Designing an antibody Fv against ribonuclease T1

The target is ribonuclease T1 from leotiomyceta: MQFTALFLSLVAVASAAPTELLSRDATTCGTVYYSASQVDSASQAACQYVQNGGTAGGSTYPHKYNNYEGFDFPVNGPYYEFPIKSGGAYTGGSPGADRVVINGNCDEAGVITHRGASGNNFVGCSGTS

The starting Fv, numbered sequentially along each chain, is: VH: QVQLQESGPGLVAPSQSLSITCTVSGFSLTSFNVNWVRQPPGKGLEWLGMIKTDGSTKYNSALKSRLSISKDNSKSQVFLKMNSLHTDDTARYYCARNFVYALRYWGQGTTVTVSS VL: DIVLTQSPASLSASVGETVTITCRASGNINEKLAWYQQKQGKSPQLLVYYAEYLLDGVPSRFSGSGSGTQYSLKINSLQPDDFGSYYCQHSRGQTITFGGGTKLEIK

Modelled complex:
């Protein structure tokens, strides 16, 4: 039994471990940068609300996103949109312009924004087309 | 991997109290709400209530006066208590976890018979 | 409170037939409707969520549809494993209501 094998086994703790977060790339929405960990944190918060049938604070988020804009998401729906903010996970209040999109299984579909879009429409942040 | 298991008394006398424990694994009670549902023999499903991640509860309004749901996050256990039992409370009792406005993961249920 | 009226209460059909079960809500439920199958002596099994989305592993001969107050579960090309009871379910304000059920029996 090698020290290296024991070290790797200890890093992969399985018992009662939390659900593995889906790792995502960093993205830029207009001029606003979000790190991979900010995207993952917003997606995880969205996931808990979607799975439990709730919303953040008194907001309407998350809610179903119909994809009328026709983004080519790598995962199937139904999709849900949830605000992403630079200052930490969204808990209510003004949603801002930027959203993570997840599905019912909490897979990340993409990141979208009102920045540079007309009206209430969305365009993709970097990596979402 | 997500599992729920109910443990209850089997037979209980009328006017007494029912206590059922739901033990969960594969998820944390700080992350997901848990619901209680019952099914009388030969009848349909009846939602009893839920406990949310923050410990707050919601109950079926028809049964609210007799129900109490609590949990112990560290033991991965959810508790159902129902007071003032009637023979009409004879049912199979399930716990179930939320999934997108639905209940994806169910325990096997435990049968409770309320009889003299 | 939302009331779900499920019909028919019972249904007899042969293997290979197509059947439709309906669920009517007393008010708009915004597609937050699920369908369950329950075989004798077993726990309910989720088939469809959010009115139309099949849970992974559910055969494609099952389909859900509807909006507003009117919802349906369709089973194409009925198989022996499809016999049992079916329930619709709604969640509003995190409270849950079930329909009365439909017993699907082999003819």
């Amino acid at each position: 039994m090698q020290f290296t094998a024991l070290f790797l086994s200890l890093v992969a703790v399985a018992s009662a471990a939390p659900t593995e977060l889906l790792s995502r790339d960093a993205t830029t929405c207009g001029t606003v940068y979000y790190s991979a960990s900010q995207v993952d944190s917003a997606s995880q918060a969205a996931c808990q609300y979607v799975q439990n049938g709730g919303t953040a604070g008194g907001s309407t988020y998350p809610h179903k996103y119909n994809n009328y804009e026709g983004f080519d998401f790598p995962v199937n729906g139904p999709y849900y949109e949830f605000p992403i903010k630079s200052g930490g996970a969204y808990t209510g209040g003004s949603p801002g312009a930027d959203r993570v999109v997840i599905n019912g299984n909490c897979d990340e579909a993409g990141v979208i924004t009102h920045r540079g879009a007309s009206g209430n429409n969305f365009v993709g942040c970097s990596g979402t087309s | 991997q997500v599992q729920l298991q109910e443990s209850g008394p089997g037979l209980v006398a009328p006017s007494q109290s029912l206590s059922i424990t739901c033990t969960v694994s594969g998820f944390s009670l700080t992350s997901f709400n848990v619901n209680w549902v019952r099914q009388p023999p030969g009848k349909g499903l009846e939602w009893l209530g839920m406990i949310k991640t923050d410990g707050s509860t919601k109950y079926n309004s028809a049964l609210k006066s007799r129900l109490s749901i609590s949990k112990d996050n560290s033991k991965s256990q959810v508790f159902l208590k129902m007071n003032s039992l009637h023979t009409d409370d004879t049912a199979r009792y399930y716990c179930a976890r939320n999934f997108v406005y639905a209940l994806r993961y169910w325990g096997q249920g435990t049968t409770v018979t309320v009889s003299s | 409170d939302i009331v779900l009226t499920q019909s028919p209460a019972s249904l007899s059909a042969s293997v290979g037939e197509t059947v439709t079960i309906t669920c009517r809500a007393s008010g708009n439920i915004n597609e937050k409707l699920a369908w369950y199958q329950q075989k004798q002596g077993k726990s309910p099994q989720l088939l469809v969520y959010y009115a139309e989305y099949l849970l992974d592993g559910v055969p494609s001969r099952f389909s859900g549809s509807g909006s507003g107050t009117q919802y349906s579960l369709k089973i194409n090309s009925l198989q022996p494993d499809d016999f049992g009871s079916y329930y619709c379910q709604h969640s509003r304000g995190q409270t849950i209501t079930f329909g009365g059920g439909t017993k699907l029996e082999i003819k």

All structures and outcomes here are computed rather than measured, with each effect judged by comparing predicted interfaces.

What happens with heavy-chain N98E in CDR-H3 and light-chain Y53F in CDR-L2? The design scores far below the start, which remains the working design. Heavy-chain N98 originally rests against target N52, and light-chain Y53 against target G77 and P78. The substitutions add a charge and remove a hydroxyl, but the variant cannot be placed reliably on the target, so neither can be singled out.

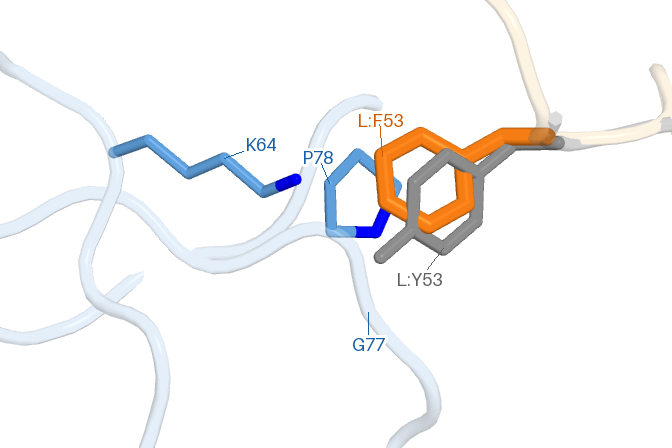
Light-chain Y53F is overlaid on the earlier pose near target K64, G77 and P78, with the old side chain gray, the new one orange and target residues blue. These views use one predicted model apiece and draw its polar contacts as dashes; the description keeps to bonds found in a majority of the models.

How about heavy-chain R97M in CDR-H3 with light-chain Y50R in CDR-L2? This pair is predicted to impair binding severely and is dropped. Heavy-chain R97 hydrogen-bonds to target Q51, while light-chain Y50 lies against target K64 and Y80. The new pose is uncertain, but methionine would likely forfeit that bond, and arginine may repel the lysine.

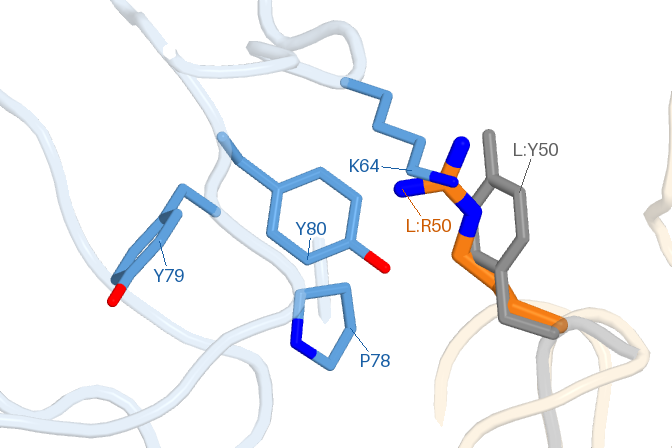
Light-chain Y50R is overlaid on the earlier pose beside target K64, P78, Y79 and Y80.

What follows from heavy-chain F99V in CDR-H3 and light-chain Y49L in the framework? The design underperforms badly in silico, so the start stays. Heavy-chain F99 contacts target Q51 and G104, and light-chain Y49 meets target P78. Smaller aliphatic groups may cover these surfaces less well, though no dependable pose emerges to confirm it.

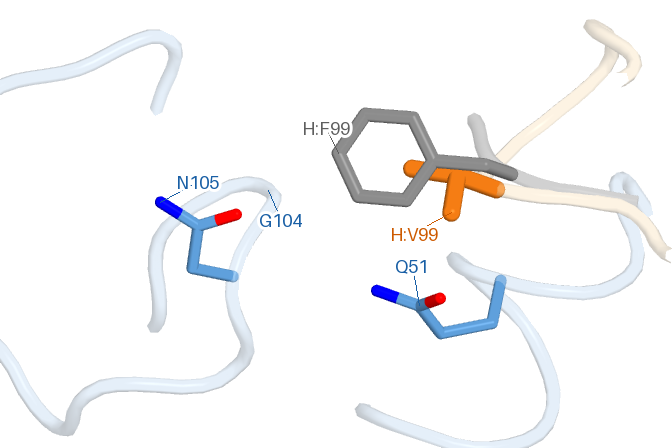
Heavy-chain F99V is superimposed on the earlier pose near target Q51, G104 and N105.

How does CDR-H3 respond to heavy-chain R97Y and V100P? Together they are expected to reduce affinity sharply and are discarded. Heavy-chain V100 touches target G104 and shares a backbone hydrogen bond with target Q51. Proline lacks an amide hydrogen, and tyrosine may not reproduce the arginine's bond to the same glutamine. Both links could suffer, although the variant's placement is unresolved.

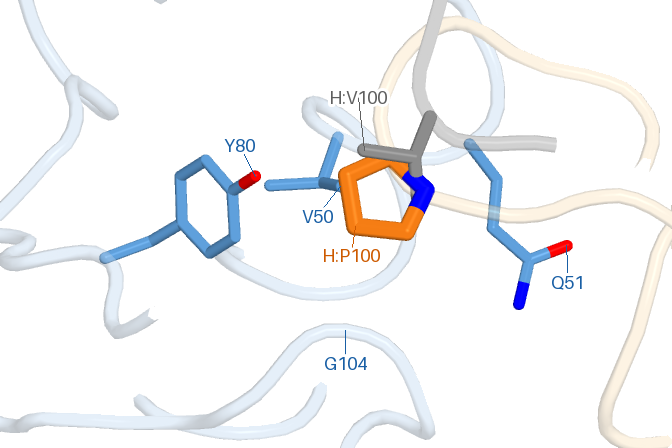
Heavy-chain V100P appears with target V50, Q51, Y80 and G104.

What do two leucines do, as heavy-chain F99L and light-chain Y53L? The result scores far below the working design and is set aside. The heavy-chain ring against target Q51 and G104 goes, as does the light-chain ring against target G77 and P78. Leucine is hydrophobic but not flat, so shape may matter, though there is no trustworthy pose to inspect.

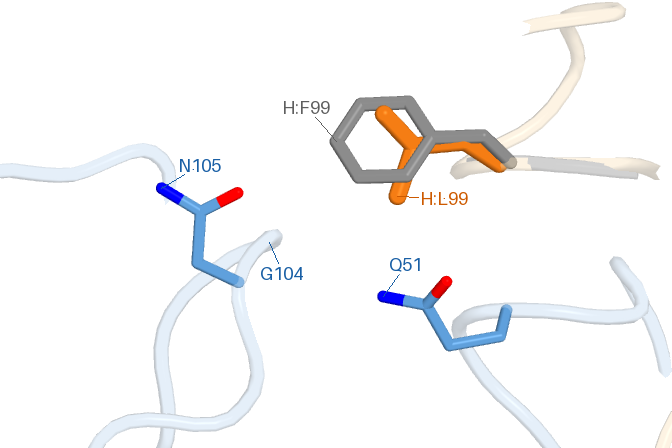
Heavy-chain F99L is laid onto the earlier pose beside target Q51, G104 and N105.

What comes of light-chain K32R in CDR-L1 with light-chain Y50H? This combination is predicted to boost binding greatly and becomes the working design. The histidine keeps contact with target K64 and Y80 and adds a hydrogen bond to the latter. Light-chain position 32 makes no persistent contact before or after, but neighboring light-chain E31 gains a salt bridge to target K64. These polar links may explain the gain, which belongs to the pair.

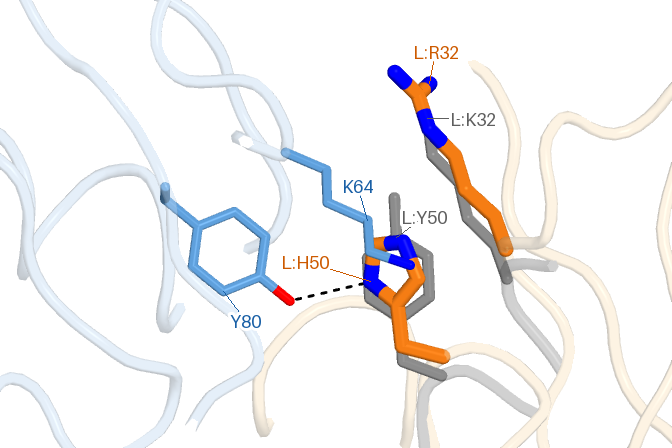
Light-chain Y50H and K32R are shown with target K64 and Y80.

Where do heavy-chain S31T in CDR-H1 and light-chain H50L lead? They are predicted to diminish binding greatly and are not kept. Heavy-chain S31 bonds to target N52 through its own backbone, which threonine could also do, whereas leucine cannot replace the histidine's hydrogen bond to target Y80. That casts suspicion on the leucine, but only tentatively, since the complex cannot be modelled with confidence.

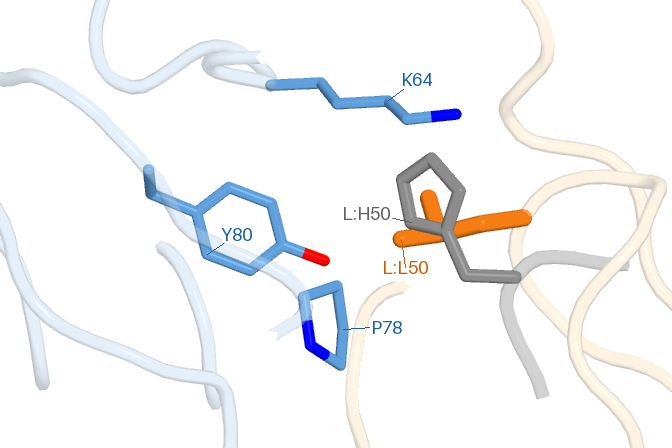
Light-chain H50L appears with target K64, P78 and Y80.

What if heavy-chain N98F accompanies the reversion light-chain H50Y? The design scores above the working design and replaces it. Where asparagine touched only target N52, phenylalanine spans target Q51, N52 and G53. The restored tyrosine lies against target K64 and Y80, hydrogen-bonding to the lysine's backbone instead of to Y80. Heavy-chain V100 shifts its backbone bond from target Q51 to V50, while heavy-chain F99 loses target Q51 and light-chain Y49 loosens from target P78. The new ring's broader coverage plausibly helps, though it is not tested alone.

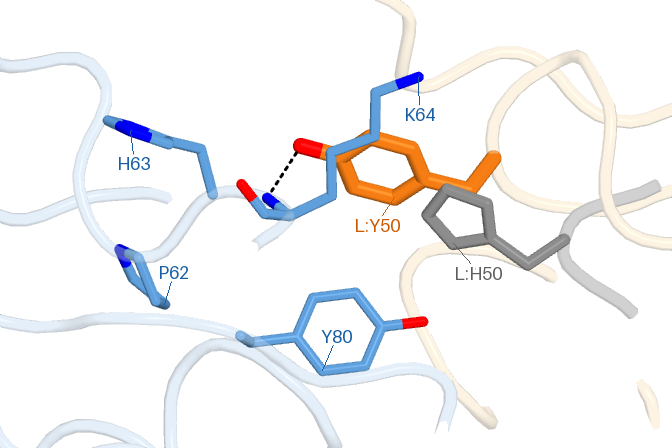
Light-chain H50Y is shown among target P62, H63, K64 and Y80.

How do light-chain L55A in CDR-L2 and Q94D in CDR-L3 fare? They are expected to enhance affinity, and both are carried forward. Neither new side chain engages the target steadily, and the glutamine's contact with target G53 disappears, so local contacts do not explain the gain. The effect may be indirect: heavy-chain F99 and V100 recover their links to target Q51, although others fade, including that between heavy-chain F32 and the same residue.

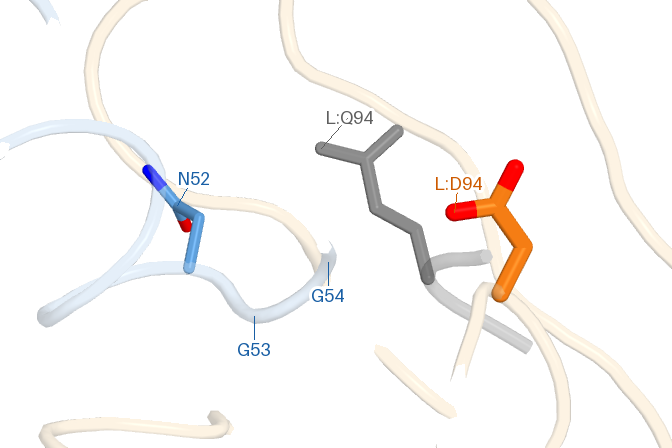
Light-chain Q94D appears near target N52, G53 and G54.

What is the effect of light-chain Y50R and E52Q, both in CDR-L2? The design underperforms by a wide margin in silico and is dropped. In the working design, the tyrosine bonds to the backbone of target K64 and the glutamate forms a salt bridge with its side chain. No reliable pose results, but adding a positive charge while removing a negative one probably suits that lysine poorly.

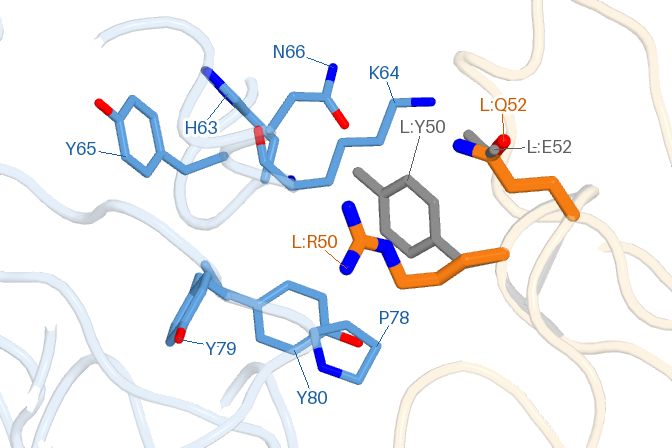
Light-chain Y50R and E52Q are overlaid on the earlier pose with target H63, K64, Y65, N66, P78, Y79 and Y80.

And heavy-chain N33Y in CDR-H1 with light-chain Y50S? These are predicted to impair binding heavily, leaving the working design unchanged. Heavy-chain Y33 preserves the asparagine's contact and backbone hydrogen bond with target N52. The serine hydrogen-bonds to target Y80 but loses the ring's packing and the bond to target K64, while heavy-chain F99 and V100 disengage from target Q51. Loss of the light-chain ring is a plausible cause.

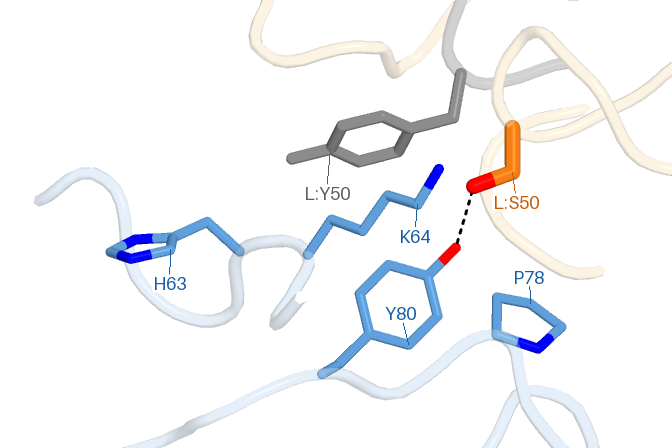
Light-chain Y50S is shown with target H63, K64, P78 and Y80.

What if heavy-chain N33Y is paired with heavy-chain F99S instead? The design scores about level with the working design, which is retained. The tyrosine keeps its links to target N52 and adds a hydrogen bond to target Q48. The serine replaces ring contact at target Q51 with side-chain and backbone hydrogen bonds, as heavy-chain V100 lets go of that residue. These exchanges may balance out. The result also points toward light-chain Y50S as the previous design's problem, without proving it.

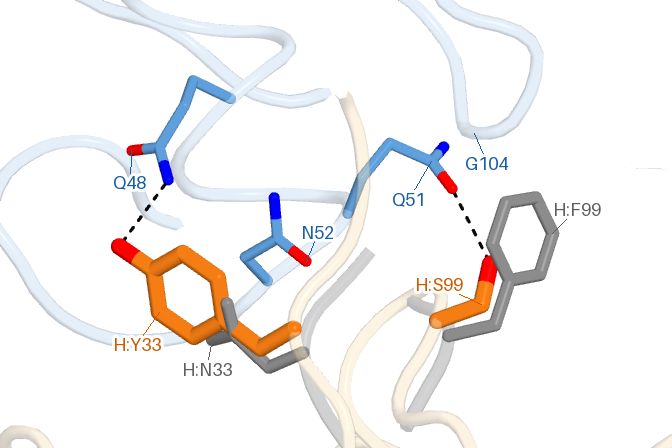
Heavy-chain N33Y and F99S appear with target Q48, Q51, N52 and G104.

Does adding one hydroxyl and removing another matter, through heavy-chain F32Y in CDR-H1 and light-chain Y50F? The pair is expected to reduce affinity and is not adopted. Either ring at heavy-chain position 32 only grazes target Q51 and N52. Light-chain F50 still lies against target K64 and Y80 and bonds to the lysine through its own backbone, but the tyrosine's side-chain bond is gone. That hydroxyl may therefore contribute.

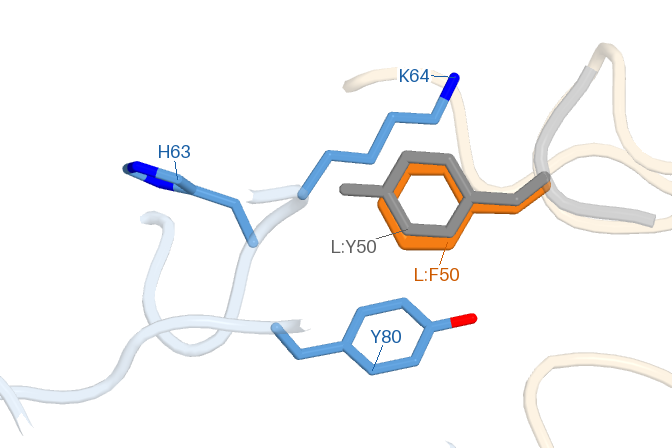
Light-chain Y50F is shown beside target H63, K64 and Y80.

What do the charged substitutions heavy-chain F98R and light-chain Y49D bring? They are predicted to diminish binding steeply, so the working design stands. Arginine replaces the ring covering target Q51, N52 and G53, and aspartate replaces a tyrosine that only brushes target P78 and Y80. Burying unpaired charges may be costly, but the pose is too uncertain to tell.

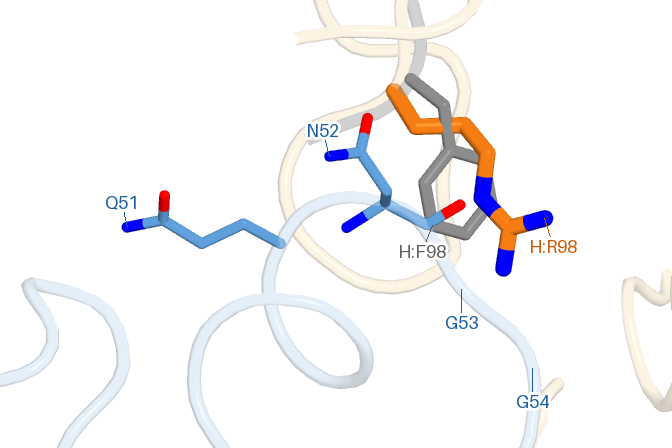
Heavy-chain F98R is superimposed on the earlier pose near target Q51, N52, G53 and G54.

The best design overall carries heavy-chain N98F and light-chain K32R, L55A and Q94D. It scores far above the start and has a confidently predicted interface. Its sequence is: VH: QVQLQESGPGLVAPSQSLSITCTVSGFSLTSFNVNWVRQPPGKGLEWLGMIKTDGSTKYNSALKSRLSISKDNSKSQVFLKMNSLHTDDTARYYCARFFVYALRYWGQGTTVTVSS VL: DIVLTQSPASLSASVGETVTITCRASGNINERLAWYQQKQGKSPQLLVYYAEYLADGVPSRFSGSGSGTQYSLKINSLQPDDFGSYYCQHSRGDTITFGGGTKLEIK

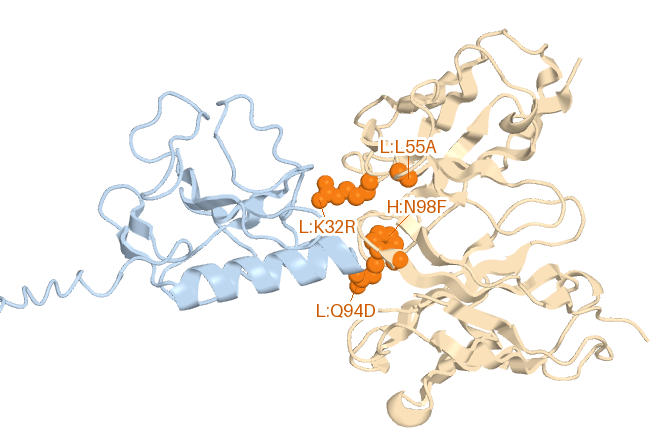
The final complex shows the target in pale blue, the binder in pale orange and the side chains that differ from the start as orange spheres.

The predictions favor a binder that holds two patches. On target V50 through G53, they favor backbone hydrogen bonds from heavy-chain S31, N33 and V100, with aromatic cover from heavy-chain F98 and Y101. Heavy-chain position 99 engages target Q51 as phenylalanine or, alongside heavy-chain Y33, as a hydrogen-bonding serine.

Around target K64 and Y80, they favor a ring that can also hydrogen-bond at light-chain position 50, either tyrosine or histidine. Acidic light-chain E31 and E52 pair with the lysine, light-chain R32 bonds to the backbone of target T60 and P62, and light-chain Y53 covers target P78.

The predictions disfavor arginine or a small nonaromatic residue at light-chain position 50, a charge at heavy-chain position 98, proline at heavy-chain position 100, and the tested replacements of heavy-chain R97 and light-chain Y49 and Y53. Because every substitution comes paired with another, each of these preferences remains an inference.